# Fitting a small helical protein to a Calx-beta domain

The target is the Calx-beta domain of human adhesion G-protein coupled receptor V1. The binder is a 91-residue miniprotein. Every structure and every affinity discussed here is a computer prediction; nothing has been measured in an assay.

Target sequence: QLIIIANDDAFGTLQLSAPIVRVAENHVGPIINVTRTGGAFADVSVKFKAVPITAIAGEDYSIASSDVVLLEGETSKAVPIYVINDIYPELEESFLVQLM

Starting design: QNNAAAIVIIEGGGGKEKYPEDDDGVYLKADKDPEARRFYIRNRDAFKKTAKNYSKEQLKDRIDAFKSLREILPNYAKVITHIIKILEAAQ

Predicted structure:
């Protein structure tokens, strides 16, 4: 006889924490997370890319790596993308983050 | 799986745009979402100035990005469709 219901062994589903994120030009720290729902069994990882729209990589934002790793039990992890250009007010700039 | 893409918008220090222009009739929703309208106007104005200078690869990357975003933001879908048309016209 066995009880497993409370211990779902599912690996879970990974998704970005929001479909739209607005941040100030001078924001410090993480801007978006990968969230894990429906299970947290085992370590998992996902690759992502950033596609420049009106923002420019290396000028408006930086990327520390192309992977996000969530350890077993972790349900959220920051995507390593950071805002750079906080010296002057600028018109709104944007880029896309895609999980691969 | 469902939020496989996201748009990140970097706002400049809380300043506001000088003055919003007419949306040329593209303003799009029964609920008249002012953020979707501002998003359309900003991207329309940017791409009207810059899209002719993009390479075919740069245009494709941006068109594909907007197509992905359109699938996850239904309240922006109509404005994004028009942005895509602007980019396609530059090809």
């Amino acid at each position: 006889q066995l009880i497993i219901i409370a211990n779902d062994d599912a690996f879970g589903t990974l998704q970005l924490s929001a479909p739209i994120v607005r941040v100030a030009e001078n924001h410090v720290g993480p801007i978006i997370n990968v969230t894990r729902t429906g299970g947290a069994f085992a370590d998992v990882s996902v690759k992502f890319k950033a596609v420049p729209i009106t923002a420019i990589a290396g000028e408006d934002y930086s990327i520390a790596s192309s992977d996000v790793v969530l350890l077993e039990g972790e349900t959220s992890k920051a995507v390593p993308i950071y805002v750079i250009n906080d010296i002057y007010p600028e018109l709104e700039e944007s880029f896309l983050v895609q999980l691969m | 799986q469902n939020n496989a893409a996201a748009i990140v918008i970097i706002e400049g220090g809380g300043g506001k745009e000088k003055y919003p222009e007419d949306d040329d009739g593209v303003y799009l929703k029964a609920d008249k979402d002012p953020e979707a309208r501002r998003f359309y106007i900003r991207n329309r104005d940017a791409f009207k100035k810059t899209a002719k200078n993009y390479s075919k690869e740069q245009l494709k990357d941006r068109i594909d990005a907007f197509k992905s975003l359109r699938e996850i933001l239904p309240n922006y879908a109509k404005v994004i469709t028009h942005i895509i048309k602007i980019l396609e016209a530059a090809q």

In the predicted complex, an extended segment of the binder, residues 3 to 11, lies between two stretches of the target. Its backbone hydrogen-bonds with target residues Leu16 to Val23 on one side and Glu93 to Leu99 on the other. Binder residues Ile7, Val8, Ile9 and Ile10 add side-chain packing.

Helices cover the neighboring surface. Helix 2 brings Glu35 to the target's Arg22, Arg42 to its acidic Glu92 and Glu93, and Phe47 to its Ile53. Helix 3 packs near Val51 and Leu96, and Tyr76 rests against Ile20.

Each step below changes the working design, meaning the best one so far, and is compared with it.

## Step 1: valine in place of Arg42

Arg42, on helix 2, packs against the target's Leu91, hydrogen-bonds through its side chain to the backbone of Glu92, and forms a salt bridge with Glu93. The mutation puts a short, uncharged side chain there.

Predicted affinity increases greatly, and valine is carried forward. Val42 packs only against Glu92, while Arg38 nearby now packs on that same residue. The contacts alone don't explain so large a gain, since a salt bridge disappears.

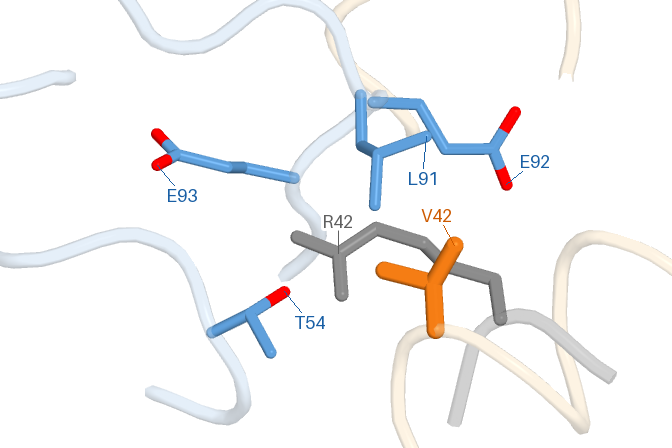
Valine (orange) in place of the binder's Arg42 (gray), with target residues Thr54, Leu91, Glu92 and Glu93 in blue. Here and below, any dashes link polar atoms that lie close in one sampled model; the text goes by what most predictions agree on, which may be fewer bonds.

## Step 2: leucine in place of Arg38

Arg38 sits one helical turn before Val42. It forms a salt bridge with the target's Glu92 and packs against it, although the target's Arg22, also positive, is close by. Leucine is similar in reach to many hydrophobic residues but has no charge.

Predicted affinity decreases greatly, so Arg38 stays. Leu38 makes only slight contact with the target's Ser94. The likely reason is the lost charge pairing with Glu92.

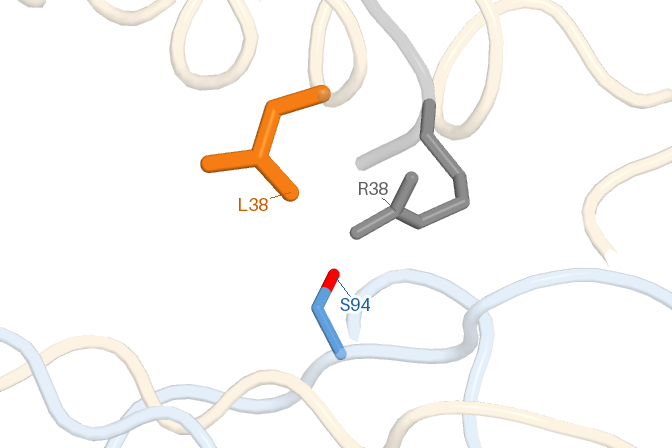
Leucine in place of the binder's Arg38, with the old binder laid onto the new pose and the target's Ser94 shown.

## Step 3: phenylalanine in place of Val42

Val42, introduced in step 1, packs against the target's Glu92. This mutation keeps the position hydrophobic but makes the side chain much larger and aromatic.

The model expects far weaker binding, and the working design keeps valine. Phe42 touches more of the target than valine did, packing on Glu92, Glu93 and Ser94. More contact does not help here; perhaps the ring is simply too bulky for the site.

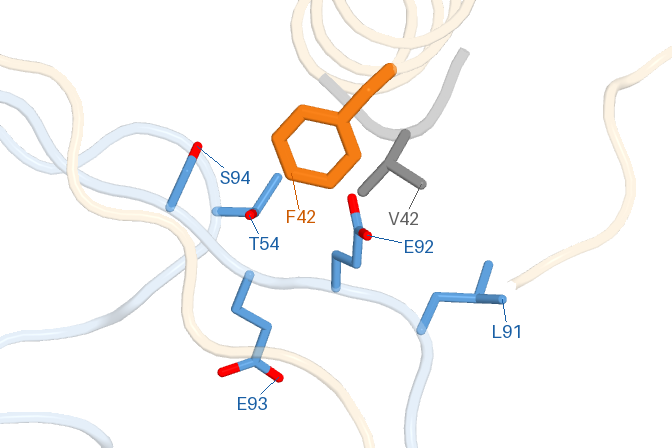
Phenylalanine in place of the binder's Val42, near target residues Thr54, Leu91, Glu92, Glu93 and Ser94.

## Step 4: methionine in place of Phe47

Phe47, farther along helix 2, packs its ring against the target's Ile53. Methionine is also hydrophobic, but flexible and not aromatic.

Predicted affinity drops sharply, and Phe47 is kept. Met47 has only light contact with Ile53 and Thr54. A flexible chain probably replaces the broad face of an aromatic ring poorly.

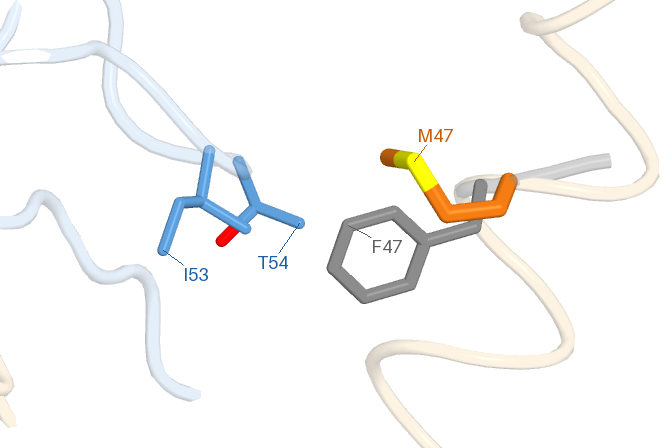
Methionine in place of the binder's Phe47, with the old binder laid onto the new pose and the target's Ile53 and Thr54 shown.

## Step 5: tyrosine in place of Arg38

The position from step 2 changes again. Arg38 still pairs with the target's Glu92; tyrosine offers an aromatic ring and a hydroxyl group, but no positive charge.

The result is another large decrease in predicted affinity, and arginine remains. The model gives no pose reliable enough to read new contacts from. The outcome is at least consistent with a need for positive charge opposite Glu92.

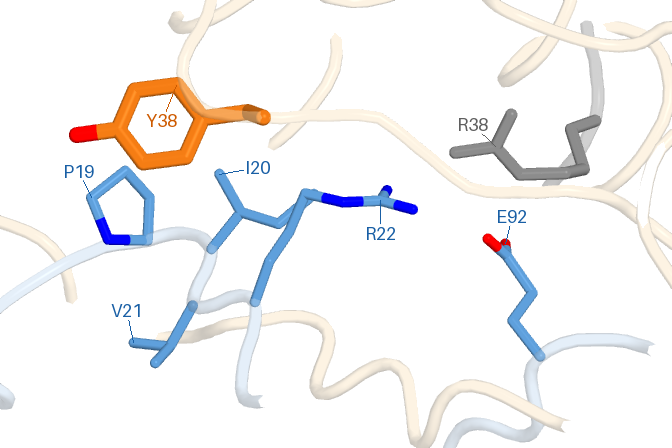
Tyrosine in place of the binder's Arg38, laid onto the earlier design's pose, with target residues Pro19, Ile20, Val21, Arg22 and Glu92.

## Step 6: histidine in place of Asn43

Asn43, on helix 2 beside Val42, packs against the target's Ile53 and hydrogen-bonds with Thr54 and Ser94. Histidine can also hydrogen-bond, through a larger ring.

Predicted affinity decreases, though not as severely as in the preceding steps, and asparagine stays. His43 keeps the hydrogen bond with Ser94 but loses the one with Thr54, along with the packing on Ile53. Those losses may account for the decline.

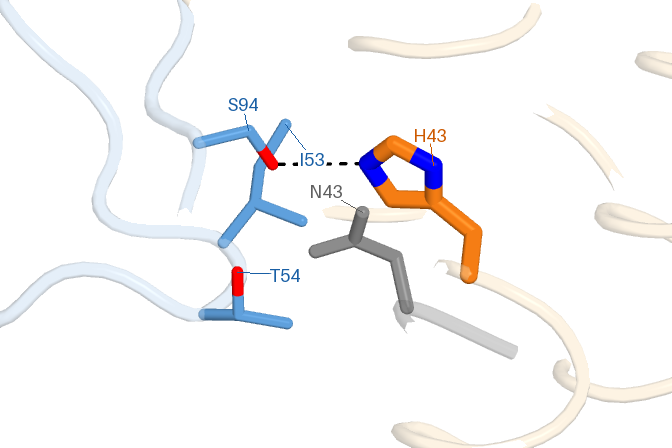
Histidine in place of the binder's Asn43, near the target's Ile53, Thr54 and Ser94.

## Step 7: tryptophan in place of Phe39

Phe39, also on helix 2, packs against the target's Ser94. The mutation exchanges one aromatic side chain for a larger one.

Binding is predicted to be much weaker, and Phe39 is retained. Trp39 makes only slight contact with Ser94. Its extra bulk may be hard to accommodate, though the contacts don't show this directly.

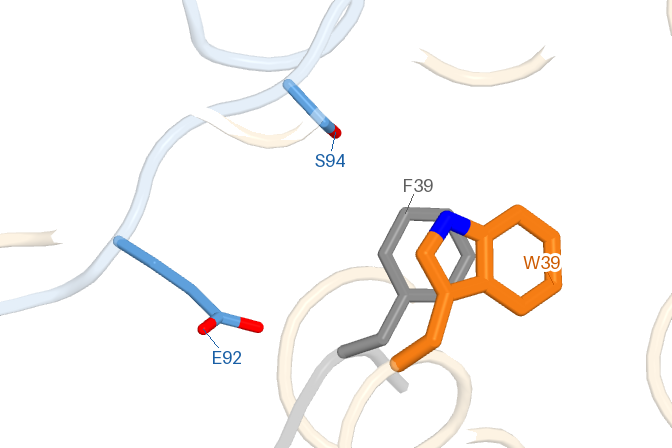
Tryptophan in place of the binder's Phe39, near the target's Glu92 and Ser94.

## Step 8: leucine in place of Ile7

Ile7 lies in the binder's strand. Its backbone hydrogen-bonds with the target's Pro19 and Val21, and its side chain packs on Ile20. Leucine has the same number of carbons, branched differently.

Predicted affinity increases, and Leu7 joins the working design. Its own contacts are the same as before. Elsewhere, Phe47 gains packing on Thr54 while Asn43 loses its firm contacts, so the contact changes are mixed and don't explain the improvement.

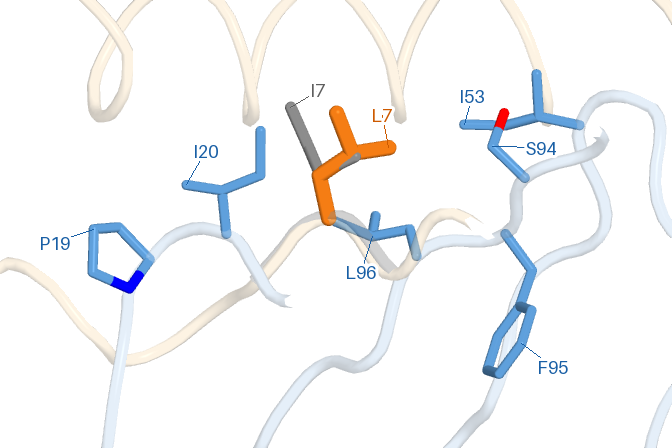
Leucine in place of the binder's Ile7, near target residues Pro19, Ile20, Ile53, Ser94, Phe95 and Leu96.

## Step 9: serine in place of Ile9

Ile9, two residues along the strand, packs against the target's Ile20, Arg22 and Glu92, while its backbone hydrogen-bonds with Val21 and Val23. Serine is small and polar.

Predicted affinity decreases, and isoleucine stays. Ser9 keeps both backbone partners but loses all the side-chain packing, which is the likely cost.

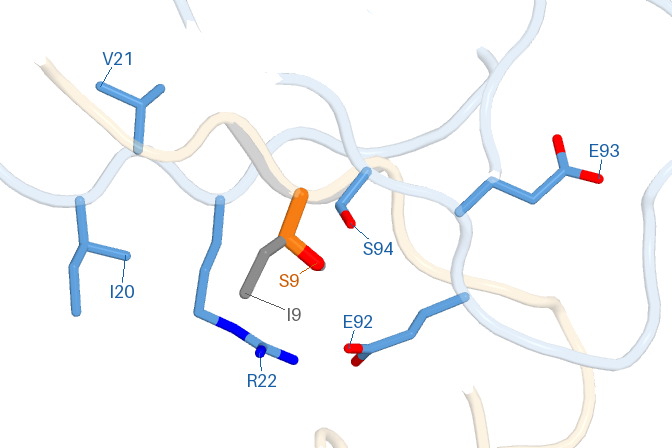
Serine in place of the binder's Ile9, near target residues Ile20, Val21, Arg22, Glu92, Glu93 and Ser94.

## Step 10: changes at Asn3, Val8, Glu11 and Arg62

Four mutations arrive together: leucine in place of Asn3, tryptophan in place of Val8, leucine in place of Glu11, and glutamate in place of Arg62. Asn3 packs on the target's Leu16 and Pro19, Val8 on Ile31 and Phe95, and Glu11 on Val23. All three also make backbone hydrogen bonds with the target. Arg62, on helix 3, hydrogen-bonds through its side chain to the backbone of Ile53.

Predicted affinity falls greatly, and none of the four is kept. Without a reliable pose, the new contacts are unknown, and the blame can't be assigned to any one mutation.

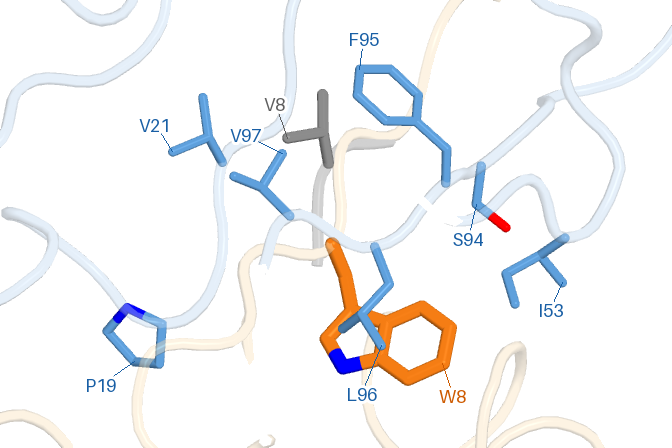
Tryptophan in place of the binder's Val8, near target residues Pro19, Val21, Ile53, Ser94, Phe95, Leu96 and Val97.

## Step 11: changes at Asn3, Ala4, Glu11 and Tyr76

This set places isoleucine at Asn3, serine at Ala4, lysine at Glu11 and valine at Tyr76. Asn3, Ala4 and Glu11 hydrogen-bond through their backbones with the target's Leu16, Leu99 and Val23. Tyr76 packs on Ile20.

The computed outcome is much weaker binding, and the whole set is dropped. Those backbone bonds all survive, but Lys11 loses its packing on Val23 and Val76 has no lasting contact with the target. Either loss could contribute; the combination can't separate them.

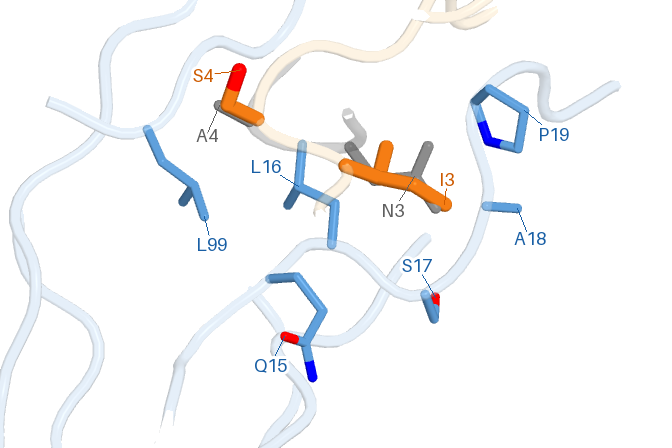
Isoleucine in place of Asn3 and serine in place of Ala4 on the binder, near target residues Gln15, Leu16, Ser17, Ala18, Pro19 and Leu99.

## Step 12: leucine in place of Arg38

The mutation from step 2 returns, now with Leu7 in the background. Arg38 still packs on the target's Glu92 and forms a salt bridge with it.

Once more, predicted affinity decreases greatly, and arginine stays. This time Leu38 does pack on Glu92, so touching that residue is evidently not enough. The missing charge remains the simplest explanation.

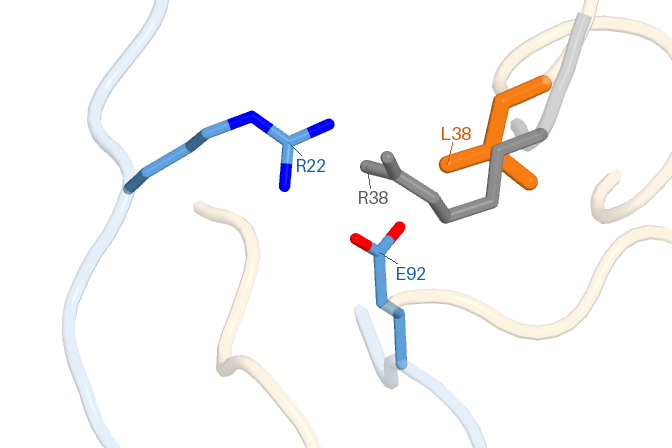
Leucine in place of the binder's Arg38 in the design carrying Leu7, near the target's Arg22 and Glu92.

## Step 13: changes at Asn3, Ala6, Ile10 and Leu69

Here phenylalanine replaces Asn3, tyrosine replaces Ala6, arginine replaces Ile10, and tyrosine replaces Leu69. Ala6 packs on the target's Pro19, and Ile10 on Glu25, Asp60 and Phe95; both also pair by backbone with the opposite stretch, at Val97 and Glu93. Leu69, on helix 3, packs on Leu96, and Asn3 contacts Leu16 and Pro19.

The model predicts a large loss of affinity, and the working design is unchanged. There is no dependable pose to examine. Larger side chains in the strand may be a problem, but the individual effects are unresolved.

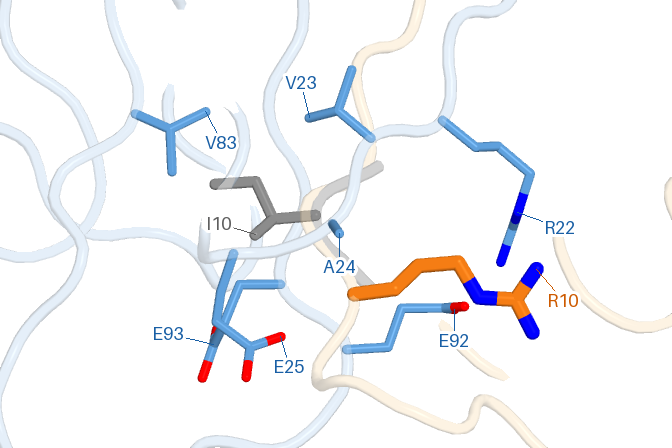
Arginine in place of the binder's Ile10, near target residues Arg22, Val23, Ala24, Glu25, Val83, Glu92 and Glu93.

## Step 14: changes at Ala4, Asp31, Asn43 and Ser68

Lysine replaces Ala4, valine replaces Asp31, histidine replaces Asn43, and isoleucine replaces Ser68. Ala4 hydrogen-bonds by backbone with the target's Leu99. Asp31, in a loop, has no lasting target contact. Asn43 now only grazes Ile53, Thr54 and Ser94, and Ser68 hydrogen-bonds with Gln98.

Predicted affinity increases, and all four mutations are carried forward. Lys4 keeps the backbone bond and adds a side-chain hydrogen bond to the backbone of Leu14. His43 hydrogen-bonds with both Thr54 and Ser94, unlike in step 6. Ile68 gives up the bond with Gln98 for slight contact, and Val31 still touches nothing. The new polar contacts may help, but the gain belongs to the set.

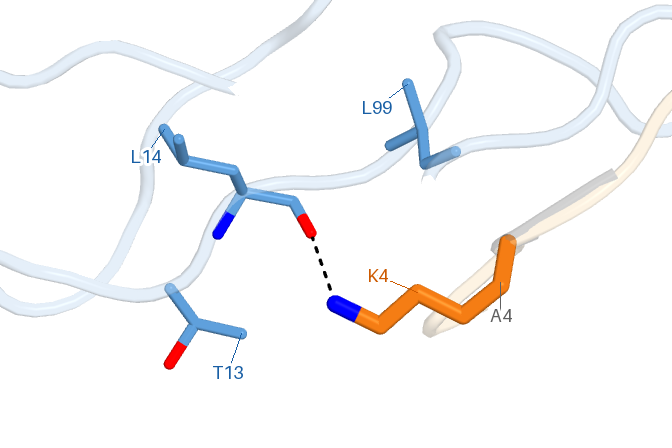
Lysine in place of the binder's Ala4, near the target's Thr13, Leu14 and Leu99.

## Step 15: serine in place of Ala30

Ala30, at helix 1, has no lasting contact with the target. Serine adds a small hydroxyl group.

Predicted affinity stays about the same, and the working design keeps alanine. Ser30 makes no lasting contact either, which fits the flat result.

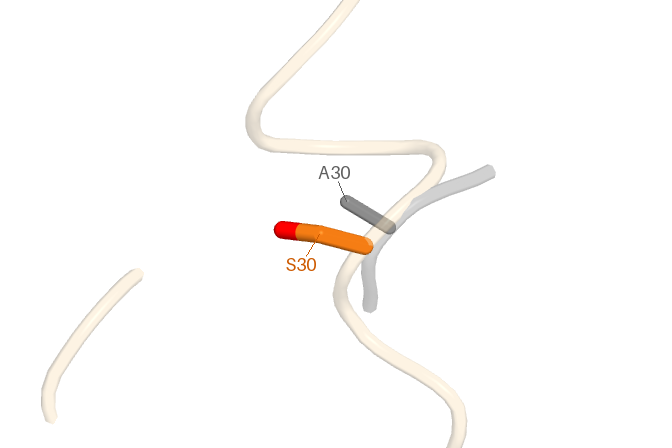
Serine in place of the binder's Ala30, with no target residue close enough to be drawn.

## Step 16: changes at Ala6, Ile10, Gly12 and Asp61

Tyrosine replaces Ala6, valine replaces Ile10, valine replaces Gly12, and asparagine replaces Asp61. Ala6 and Ile10 have the strand contacts described in step 13. Gly12 lies lightly against the target's Glu25 and the stretch from Pro89 to Glu92, and Asp61 lightly touches Val51.

A large decrease in predicted affinity follows, and none of the set is adopted. Again no trustworthy pose emerges. Tyrosine at position 6 is shared with step 13, which makes its bulk a suspect, not a proven cause.

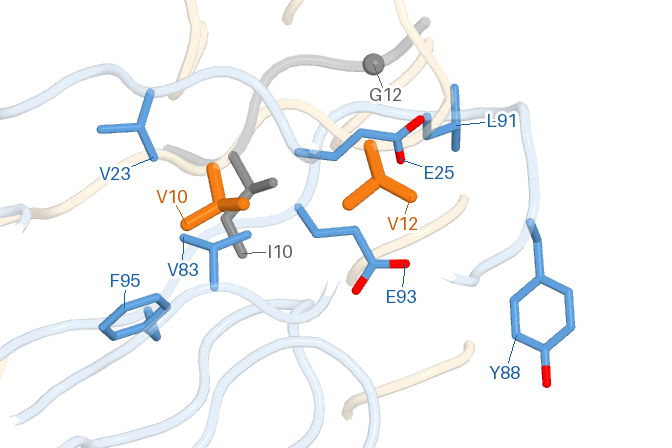
Valine in place of Ile10 and of Gly12 on the binder, near target residues Val23, Glu25, Val83, Tyr88, Leu91, Glu93 and Phe95.

## The final design

The best design is the one reached in step 14. It differs from the start by Lys4, Leu7, Val31, Val42, His43 and Ile68, and its predicted affinity is far higher.

Final design: QNNKAALVIIEGGGGKEKYPEDDDGVYLKAVKDPEARRFYIVHRDAFKKTAKNYSKEQLKDRIDAFKILREILPNYAKVITHIIKILEAAQ

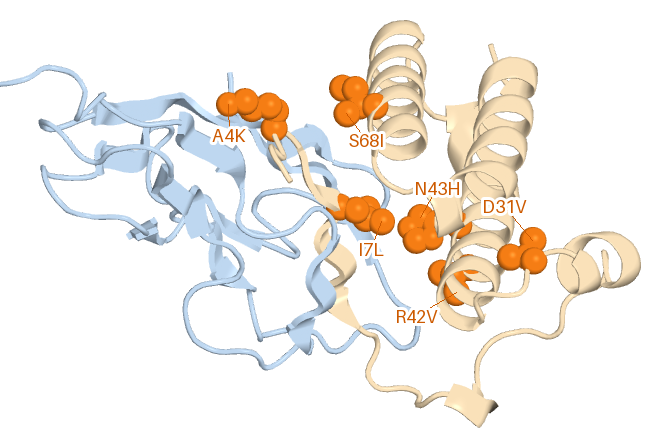
The whole final complex, with the target in pale blue, the binder in pale orange, and the side chains that differ from the start as orange spheres.

## What this target wants from a binder

The predictions favor a strand that pairs by backbone with both target stretches, 16 to 23 and 93 to 99, and carries hydrophobic side chains. Leucine is preferred over isoleucine at position 7, and isoleucine over serine at position 9. Backbone pairing alone is not enough: Ser9 keeps it and still loses predicted affinity. Changes at positions 3, 6, 10 and 11 appear only in sets that fare badly, so caution is sensible there, particularly with bulky residues at position 6.

On helix 2, position 38 calls for arginine facing the target's Glu92; leucine, tried twice, and tyrosine both fare much worse. Position 42 favors compact valine over arginine or phenylalanine. Phenylalanine is preferred over tryptophan at 39 and over methionine at 47, where it packs on Ile53. Position 43 suits a side chain that hydrogen-bonds with Thr54 and Ser94, but histidine's value depends on its surroundings: it does worse alone and appears in a set that does better.

Lysine at position 4 is promising for its reach to Leu14, though its separate effect is untested. The broader lesson is to avoid losing the charge opposite Glu92, adding bulk on helix 2, or judging a mutation by its number of contacts alone.